Scientist: The target is the OCT domain of the GTPase Obg from Clostridium perfringens.

Target sequence: RFIPEDKKFTYTINPIEEDGLKVYVVEGSFVDRLLLAVNVNDPDSLRYFHKVLNNKGIFHELREMGIEDGDMVRLNDFEFEYLL

Starting minibinder: SEAGLTPEERRARARRELAEELGRPEEEEVDEDVEVEPPSPEDEEAARRVARRRGYTDYRAGVMRTPDGTTMIWTYSVNRREDLLERRARQ

This is the structural model for those sequences.
Amino acid sequence: RFIPEDKKFTYTINPIEEDGLKVYVVEGSFVDRLLLAVNVNDPDSLRYFHKVLNNKGIFHELREMGIEDGDMVRLNDFEFEYLL
Amino acid sequence: SEAGLTPEERRARARRELAEELGRPEEEEVDEDVEVEPPSPEDEEAARRVARRRGYTDYRAGVMRTPDGTTMIWTYSVNRREDLLERRARQ
């Protein structure tokens, strides 16, 4: 049997507001798998983290959704402030 | 099942799976995209605000700067990350 499941890791992005801050919440099996792939004590691992997010198109999608300077992006136990 | 794998083995497996999903080898060049830096005192204050808002009790901060000038101040919970890894190891 041939199963076209080449997108077996998925995500969604949902904007929310917390304390006057816009937070883009990224969730899904893709995020769970990516967080297993990262050693936060290793700078090369954080470069890898960024590269995977970029290659998946997540930064492009955030820009299309209107992310601005100072907004937050949340991936489970990671959260980053987006600064231009 | 990932029961019995070391943290390094779990990371390696996760990276292989992501590489297959993205169609890119995990050894592909990664040297050009970002600079990882220690947080400044201002970055640490920003991370503390995130930690307070999220309820993190043990956390780390990091800074990444992209070639296009974008800066990302990361805050992450050490406690929640270890819980996630433990749950995945049981699957």

Colleague: Structures and outcomes alike come from computation, not from an assay.

Scientist: True or false: Y76K weakens predicted binding.

Colleague: True. On the binder's third strand, Tyr76 rests against target Val40 and Phe78 and hydrogen-bonds to the Val40 backbone. Lysine keeps both neighbours but bonds to target Asn41 instead. A broad, flat side chain may cover this patch better. The starting design remains the template, our best so far.

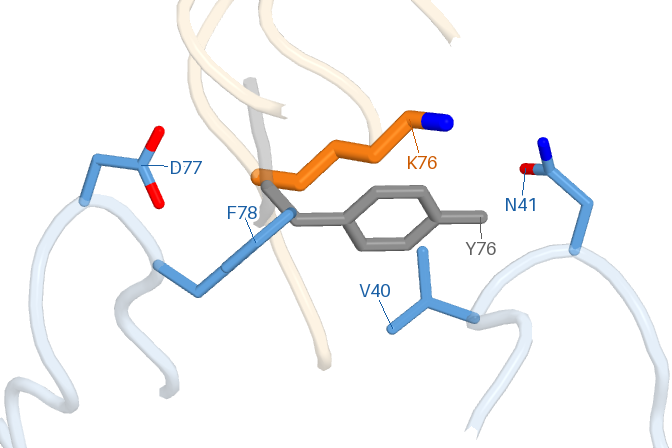
Y76K, with the old side chain gray, the new one orange, and target Val40, Asn41 and Phe78 blue. In every panel, a dashed line is a polar contact in that particular model; the text counts only contacts that most of the models share.

Scientist: In the model, do M72Y and W74F tighten or loosen the complex?

Colleague: Neither, so the template stays. On the same strand, binder position 72 keeps target His50, Phe59 and Phe80 and adds Tyr82, while position 74 keeps target Phe49, Phe78 and Phe80. This aromatic surface seems to accept the pair.

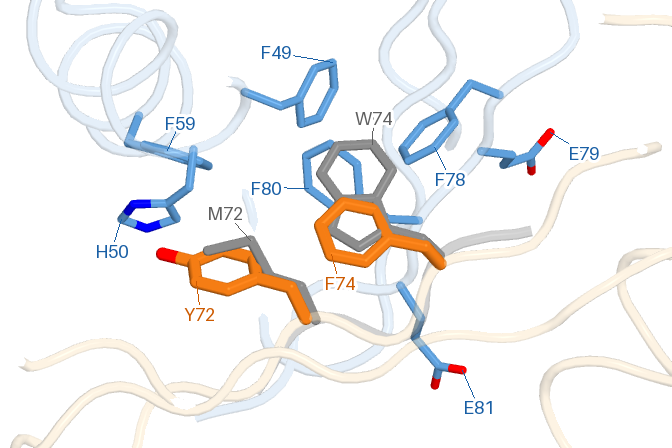
M72Y and W74F beside target Phe49, His50, Phe59, Phe78 and Phe80.

Scientist: What is the expected outcome of L84V?

Colleague: Likely improved, and this candidate becomes the template. Neither residue, in the binder's fourth helix, touches the target steadily. Elsewhere, binder Met64 gains target Phe49 and binder Trp74 gains target Val40, so the effect may be indirect.

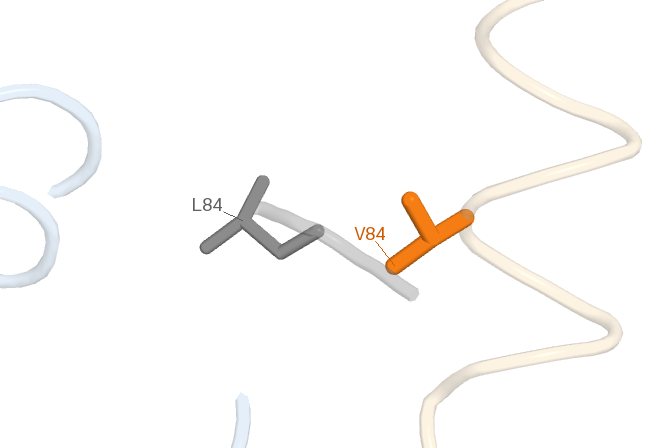
L84V, with the old binder laid onto the new pose and no target residue close enough to draw.

Scientist: True or false: R54E with Y76R makes a weaker binder.

Colleague: False; predicted binding barely shifts, and neither is kept. In the binder's third helix, Glu54 turns repulsion from target Arg74 into a salt bridge, but sits near the target's acidic Glu18 and Glu79. Binder Arg76 keeps tyrosine's packing partners, bridges to target Asp77 and bonds to the target backbone at Leu35 and Val38. Gains and costs may cancel.

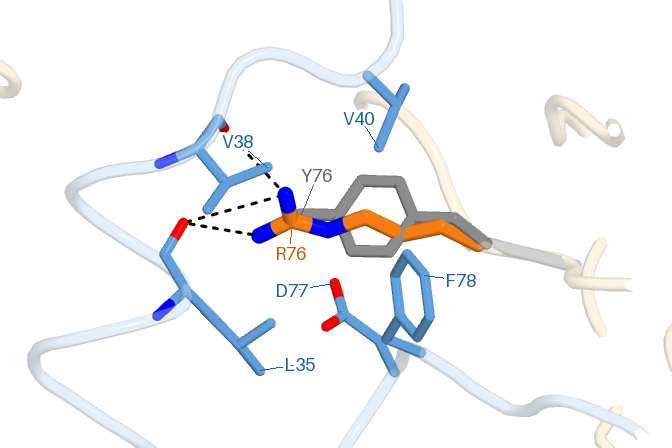
Y76R among target Leu35, Val38, Val40, Asp77 and Phe78.

Scientist: Do E17V and E21Q tighten or loosen the modelled complex?

Colleague: It is about unchanged, as is the template. Both first-helix positions still lie against target Phe9. Binder Val17 gives up a salt bridge to target Arg33, while binder Gln21 gains a hydrogen bond to target Glu5, perhaps compensating.

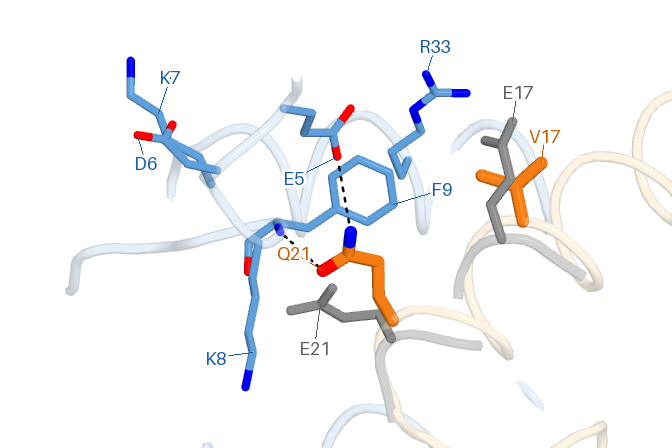
E17V and E21Q near target Glu5, Lys8, Phe9 and Arg33.

Scientist: How should T75K with S77R compare with the template?

Colleague: Binding is predicted to be greatly impaired. Binder Thr75 and Ser77 pair backbone to backbone with target Glu79 and Asp77. With the long, charged replacements, both links vanish and the binder shifts. Broken strand pairing is a plausible cause.

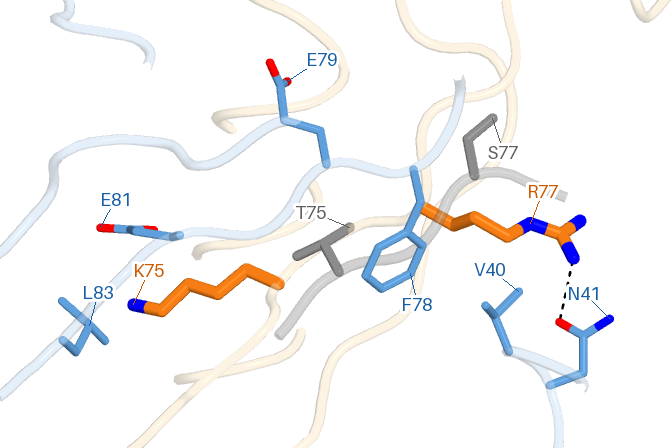
T75K and S77R near target Asn41, Phe78, Glu79 and Glu81, with the old binder laid onto the new pose.

Scientist: True or false: R53I weakens computed binding.

Colleague: True, by a large margin. From the third helix, binder Arg53 forms salt bridges with target Glu18 and Glu79. Isoleucine only grazes target Asp19 and Leu21. This acidic patch appears to want a long, positive side chain.

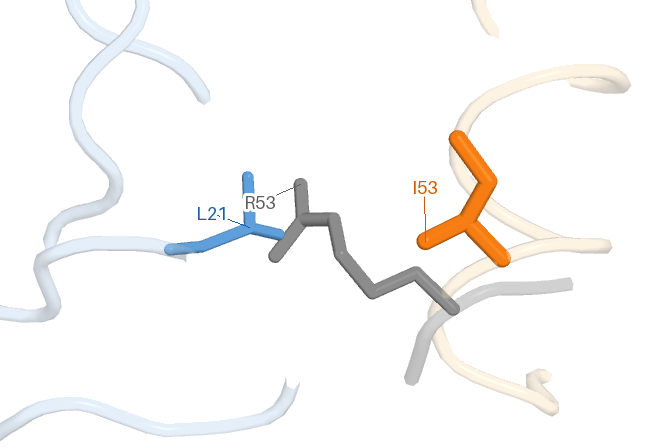
R53I beside target Leu21, with the old binder laid onto the new pose.

Scientist: Do I73R and R88L tighten or loosen the predicted complex?

Colleague: They tighten it, and both enter the template. Binder Arg73 keeps the strand's backbone bond to target Glu81 and adds a salt bridge to it. In the fourth helix, where binder Arg88 has no lasting contact, leucine settles against target Asp32, Leu35 and Leu36. Charge pairing, nonpolar packing or both could be responsible.

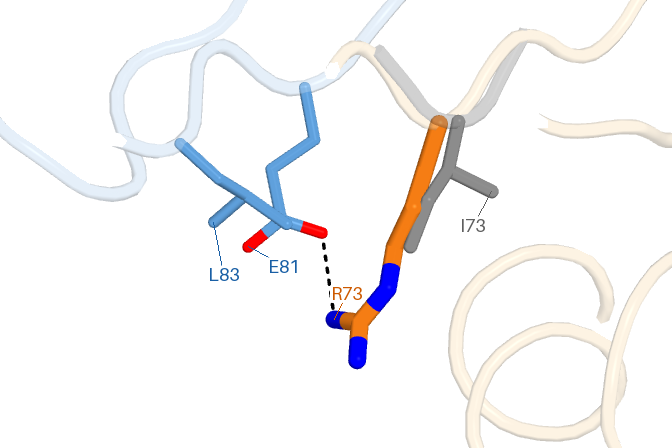
I73R alongside target Glu81 and Leu83.

Scientist: What is expected from E17M with T71M?

Colleague: Likely comparable binding, so neither carries forward. Binder Met17 trades the salt bridge with target Arg33 for packing against it. Binder Met71 holds target Leu83 as threonine does, partly through a backbone bond that either residue can supply.

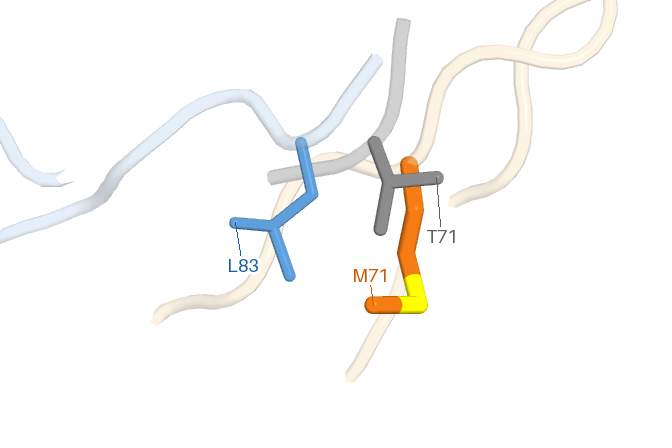
T71M beside target Leu83.

Scientist: True or false: M72Y alone weakens predicted binding.

Colleague: Probably true, and methionine stays. Tyrosine again adds target Tyr82 to His50, Phe59 and Phe80, so local contacts don't explain a loss. The ring might fit less easily beside binder Trp74 than beside the earlier candidate's smaller Phe74, though the template also differs elsewhere.

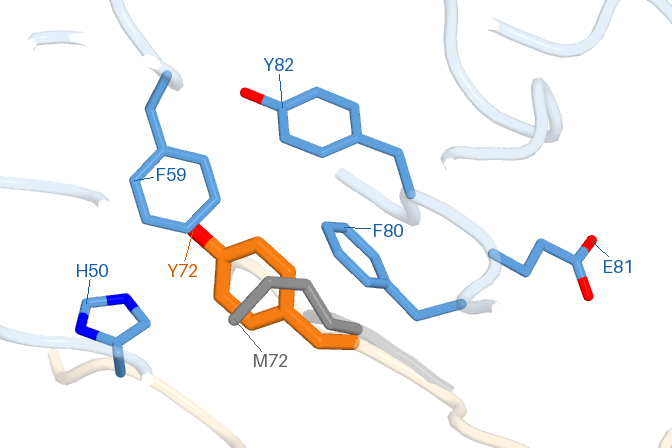
M72Y among target His50, Phe59, Phe80 and Tyr82.

Scientist: Does E32N tighten or loosen the modelled complex?

Colleague: It loosens it. Either residue in this binder loop only brushes target Arg47, which explains little. Nearby, binder Val30 and Val34 lose contacts, so the loop may sit differently.

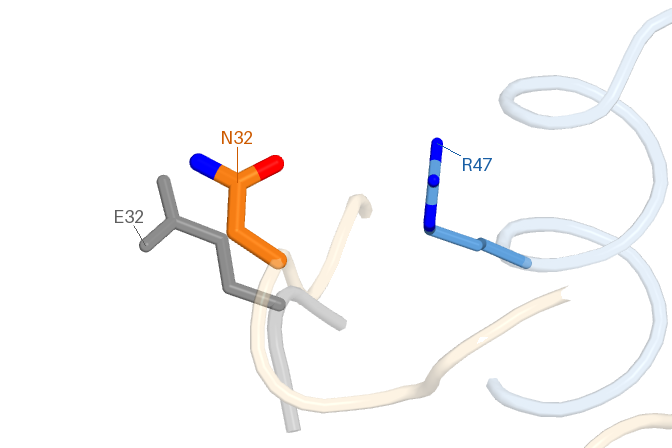
E32N near target Arg47.

Scientist: How is E21Y with R24L expected to fare?

Colleague: About like the template, which stays. Binder Tyr21 replaces a salt bridge to target Lys56 with a hydrogen bond and reaches target Pro4. In the following loop, binder Leu24 meets target Val52 and Asn55. Binder Arg15 loses its hold on target Ala37, possibly offsetting the new packing.

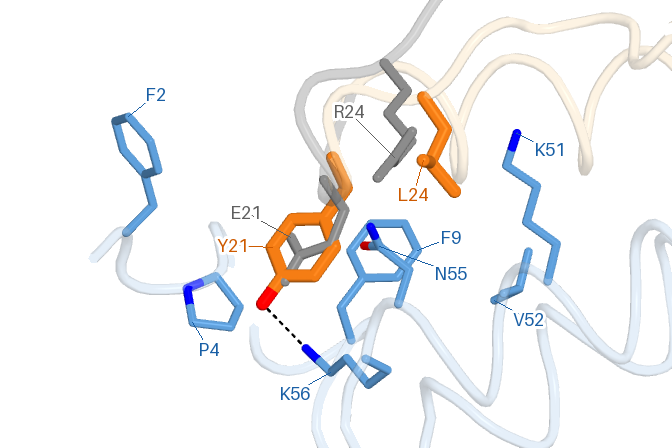
E21Y and R24L near target Pro4, Phe9, Val52, Asn55 and Lys56.

Scientist: True or false: T75K alone makes a weaker binder.

Colleague: True, far weaker in the prediction. Binder Lys75 keeps the backbone bond to target Glu79 and even adds a salt bridge to target Glu81, so its contacts don't explain the drop. Threonine's branched side chain favors strands and may help hold this one in shape.

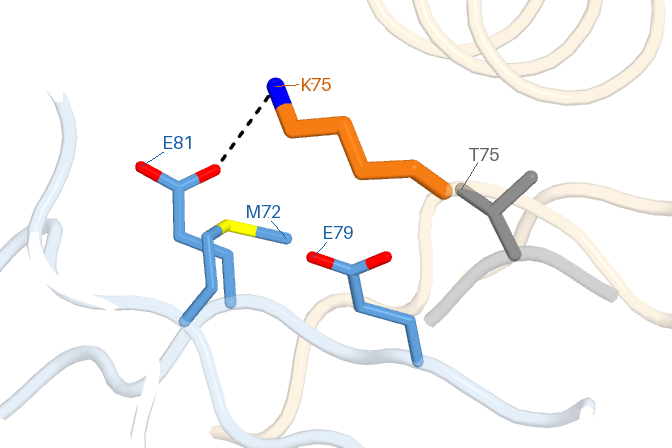
T75K beside target Met72, Glu79 and Glu81.

Scientist: Do T70K and T75S tighten or loosen the computed complex?

Colleague: They loosen it. Binder position 70 still touches target Tyr82, and binder position 75 still pairs with target Glu79. Serine lacks threonine's branch, which fits the strand idea, but the two changes can't be separated.

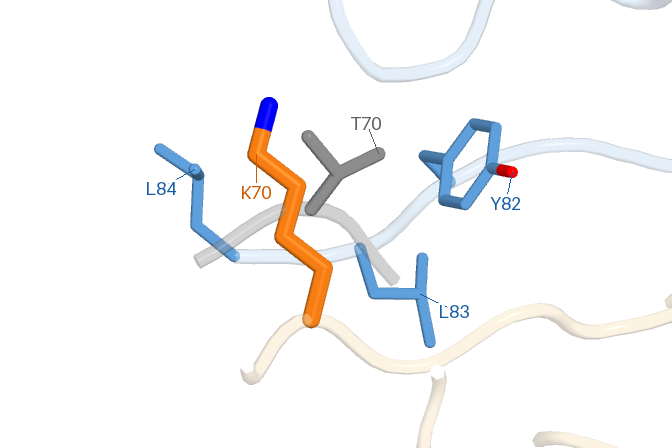
T70K near target Tyr82, Leu83 and Leu84.

Scientist: What is the expected result of Y56N with Y76H?

Colleague: Likely impaired binding. Binder Tyr56 reaches from a loop to hydrogen-bond with the backbone of target Asp77, and the shorter asparagine loses that link. Binder His76 still meets target Val40 and Phe78 but drops the template's bond to target Asn41. Either change could matter.

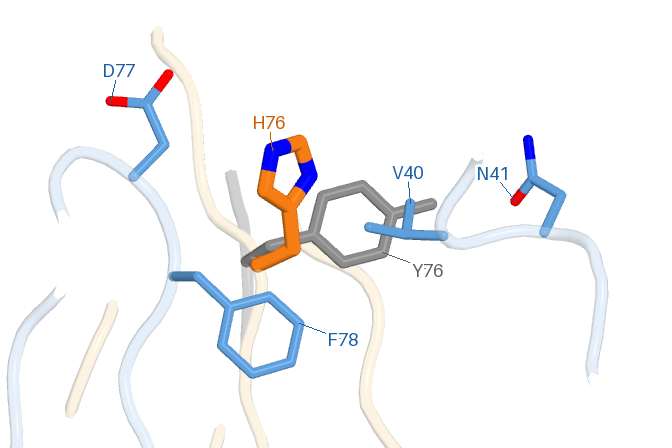
Y76H among target Val40, Asn41, Asp77 and Phe78.

Scientist: True or false: E29L with G62F weakens predicted binding.

Colleague: False, it is predicted to be far stronger, and this candidate becomes the template. In the second helix, binder Leu29 lies against target Tyr48, while the backbone bond to target Lys51 passes from binder position 29 to Asp31. On the second strand, binder Phe62 reaches target Leu46 and Phe78, where glycine makes no steady contact. Both plausibly bury nonpolar surface, though their shares are unknown.

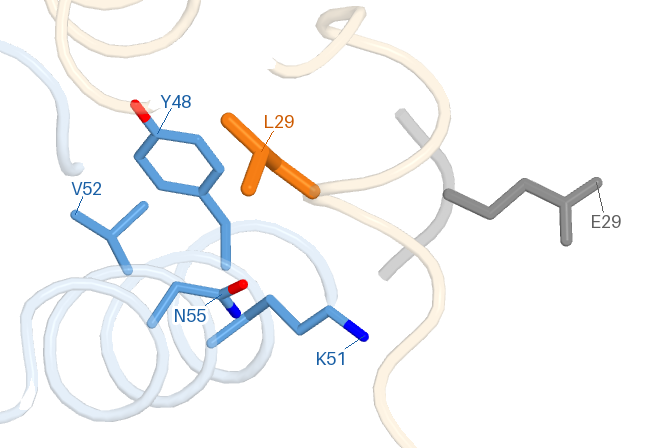
E29L near target Tyr48, Lys51 and Val52, with the old binder laid onto the new pose.

Scientist: Do R24L and D31E tighten or loosen the modelled complex?

Colleague: Neither, so both are left out. Binder Leu24 still touches target Asn55, without arginine's hydrogen bond. Binder position 31 bonds to target Lys51 through its backbone, which a longer side chain leaves intact.

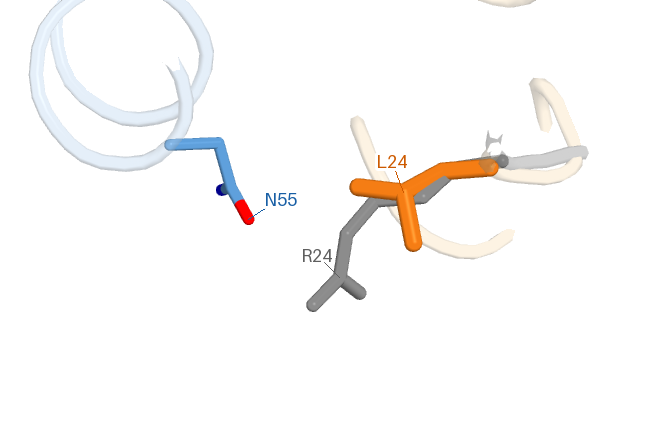
R24L beside target Asn55.

Scientist: How should R15L compare with the template?

Colleague: Binding is expected to suffer. Both residues pack from the first helix against target Ala37 and Tyr48, so the cause is unclear. Binder Leu29 loses target Tyr48, hinting at disturbed packing nearby.

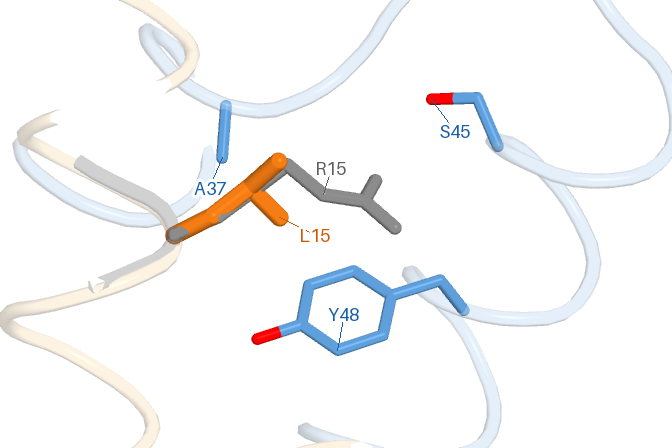
R15L near target Ala37, Ser45 and Tyr48.

Scientist: Which candidate is best overall?

Colleague: The one carrying E29L, G62F, I73R, L84V and R88L. It is predicted to bind far better than the start, with a confidently modelled interface.

Its sequence: SEAGLTPEERRARARRELAEELGRPEEELVDEDVEVEPPSPEDEEAARRVARRRGYTDYRAFVMRTPDGTTMRWTYSVNRREDVLERLARQ

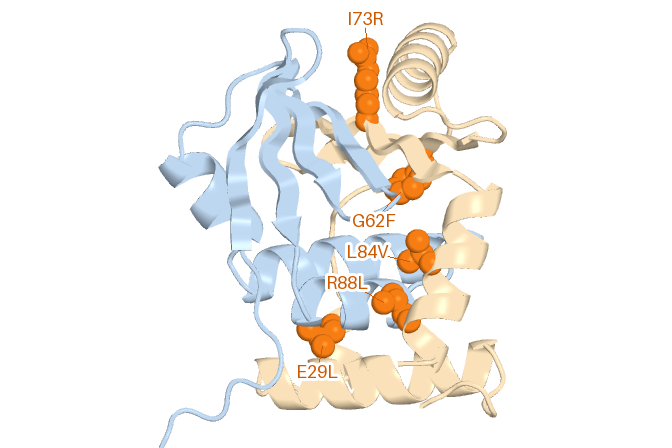
The final complex, with the target pale blue, the binder pale orange and the changed side chains as orange spheres.

Scientist: What does this target want from a binder?

Colleague: The predictions favor a binder strand paired with target Glu79, Glu81 and Leu83, with threonine at binder position 75 and bulky Met72, Trp74 and Tyr76 over the target's aromatic surface. They favor positive charge at binder position 53, facing target Glu18 and Glu79.

The predicted gains come from binder Leu29 with Phe62, both adding nonpolar packing; from binder Arg73 with Leu88, adding a salt bridge and helix contacts; and, less explicably, from binder Val84. Binder positions 17, 21 and 24 seem more forgiving.

On the binder, the predictions argue against lysine at 75 or 76, isoleucine at 53, leucine at 15 and asparagine at 32. They also favor leaving the strand pairing undisturbed, and an added salt bridge alone is no assurance of a better design.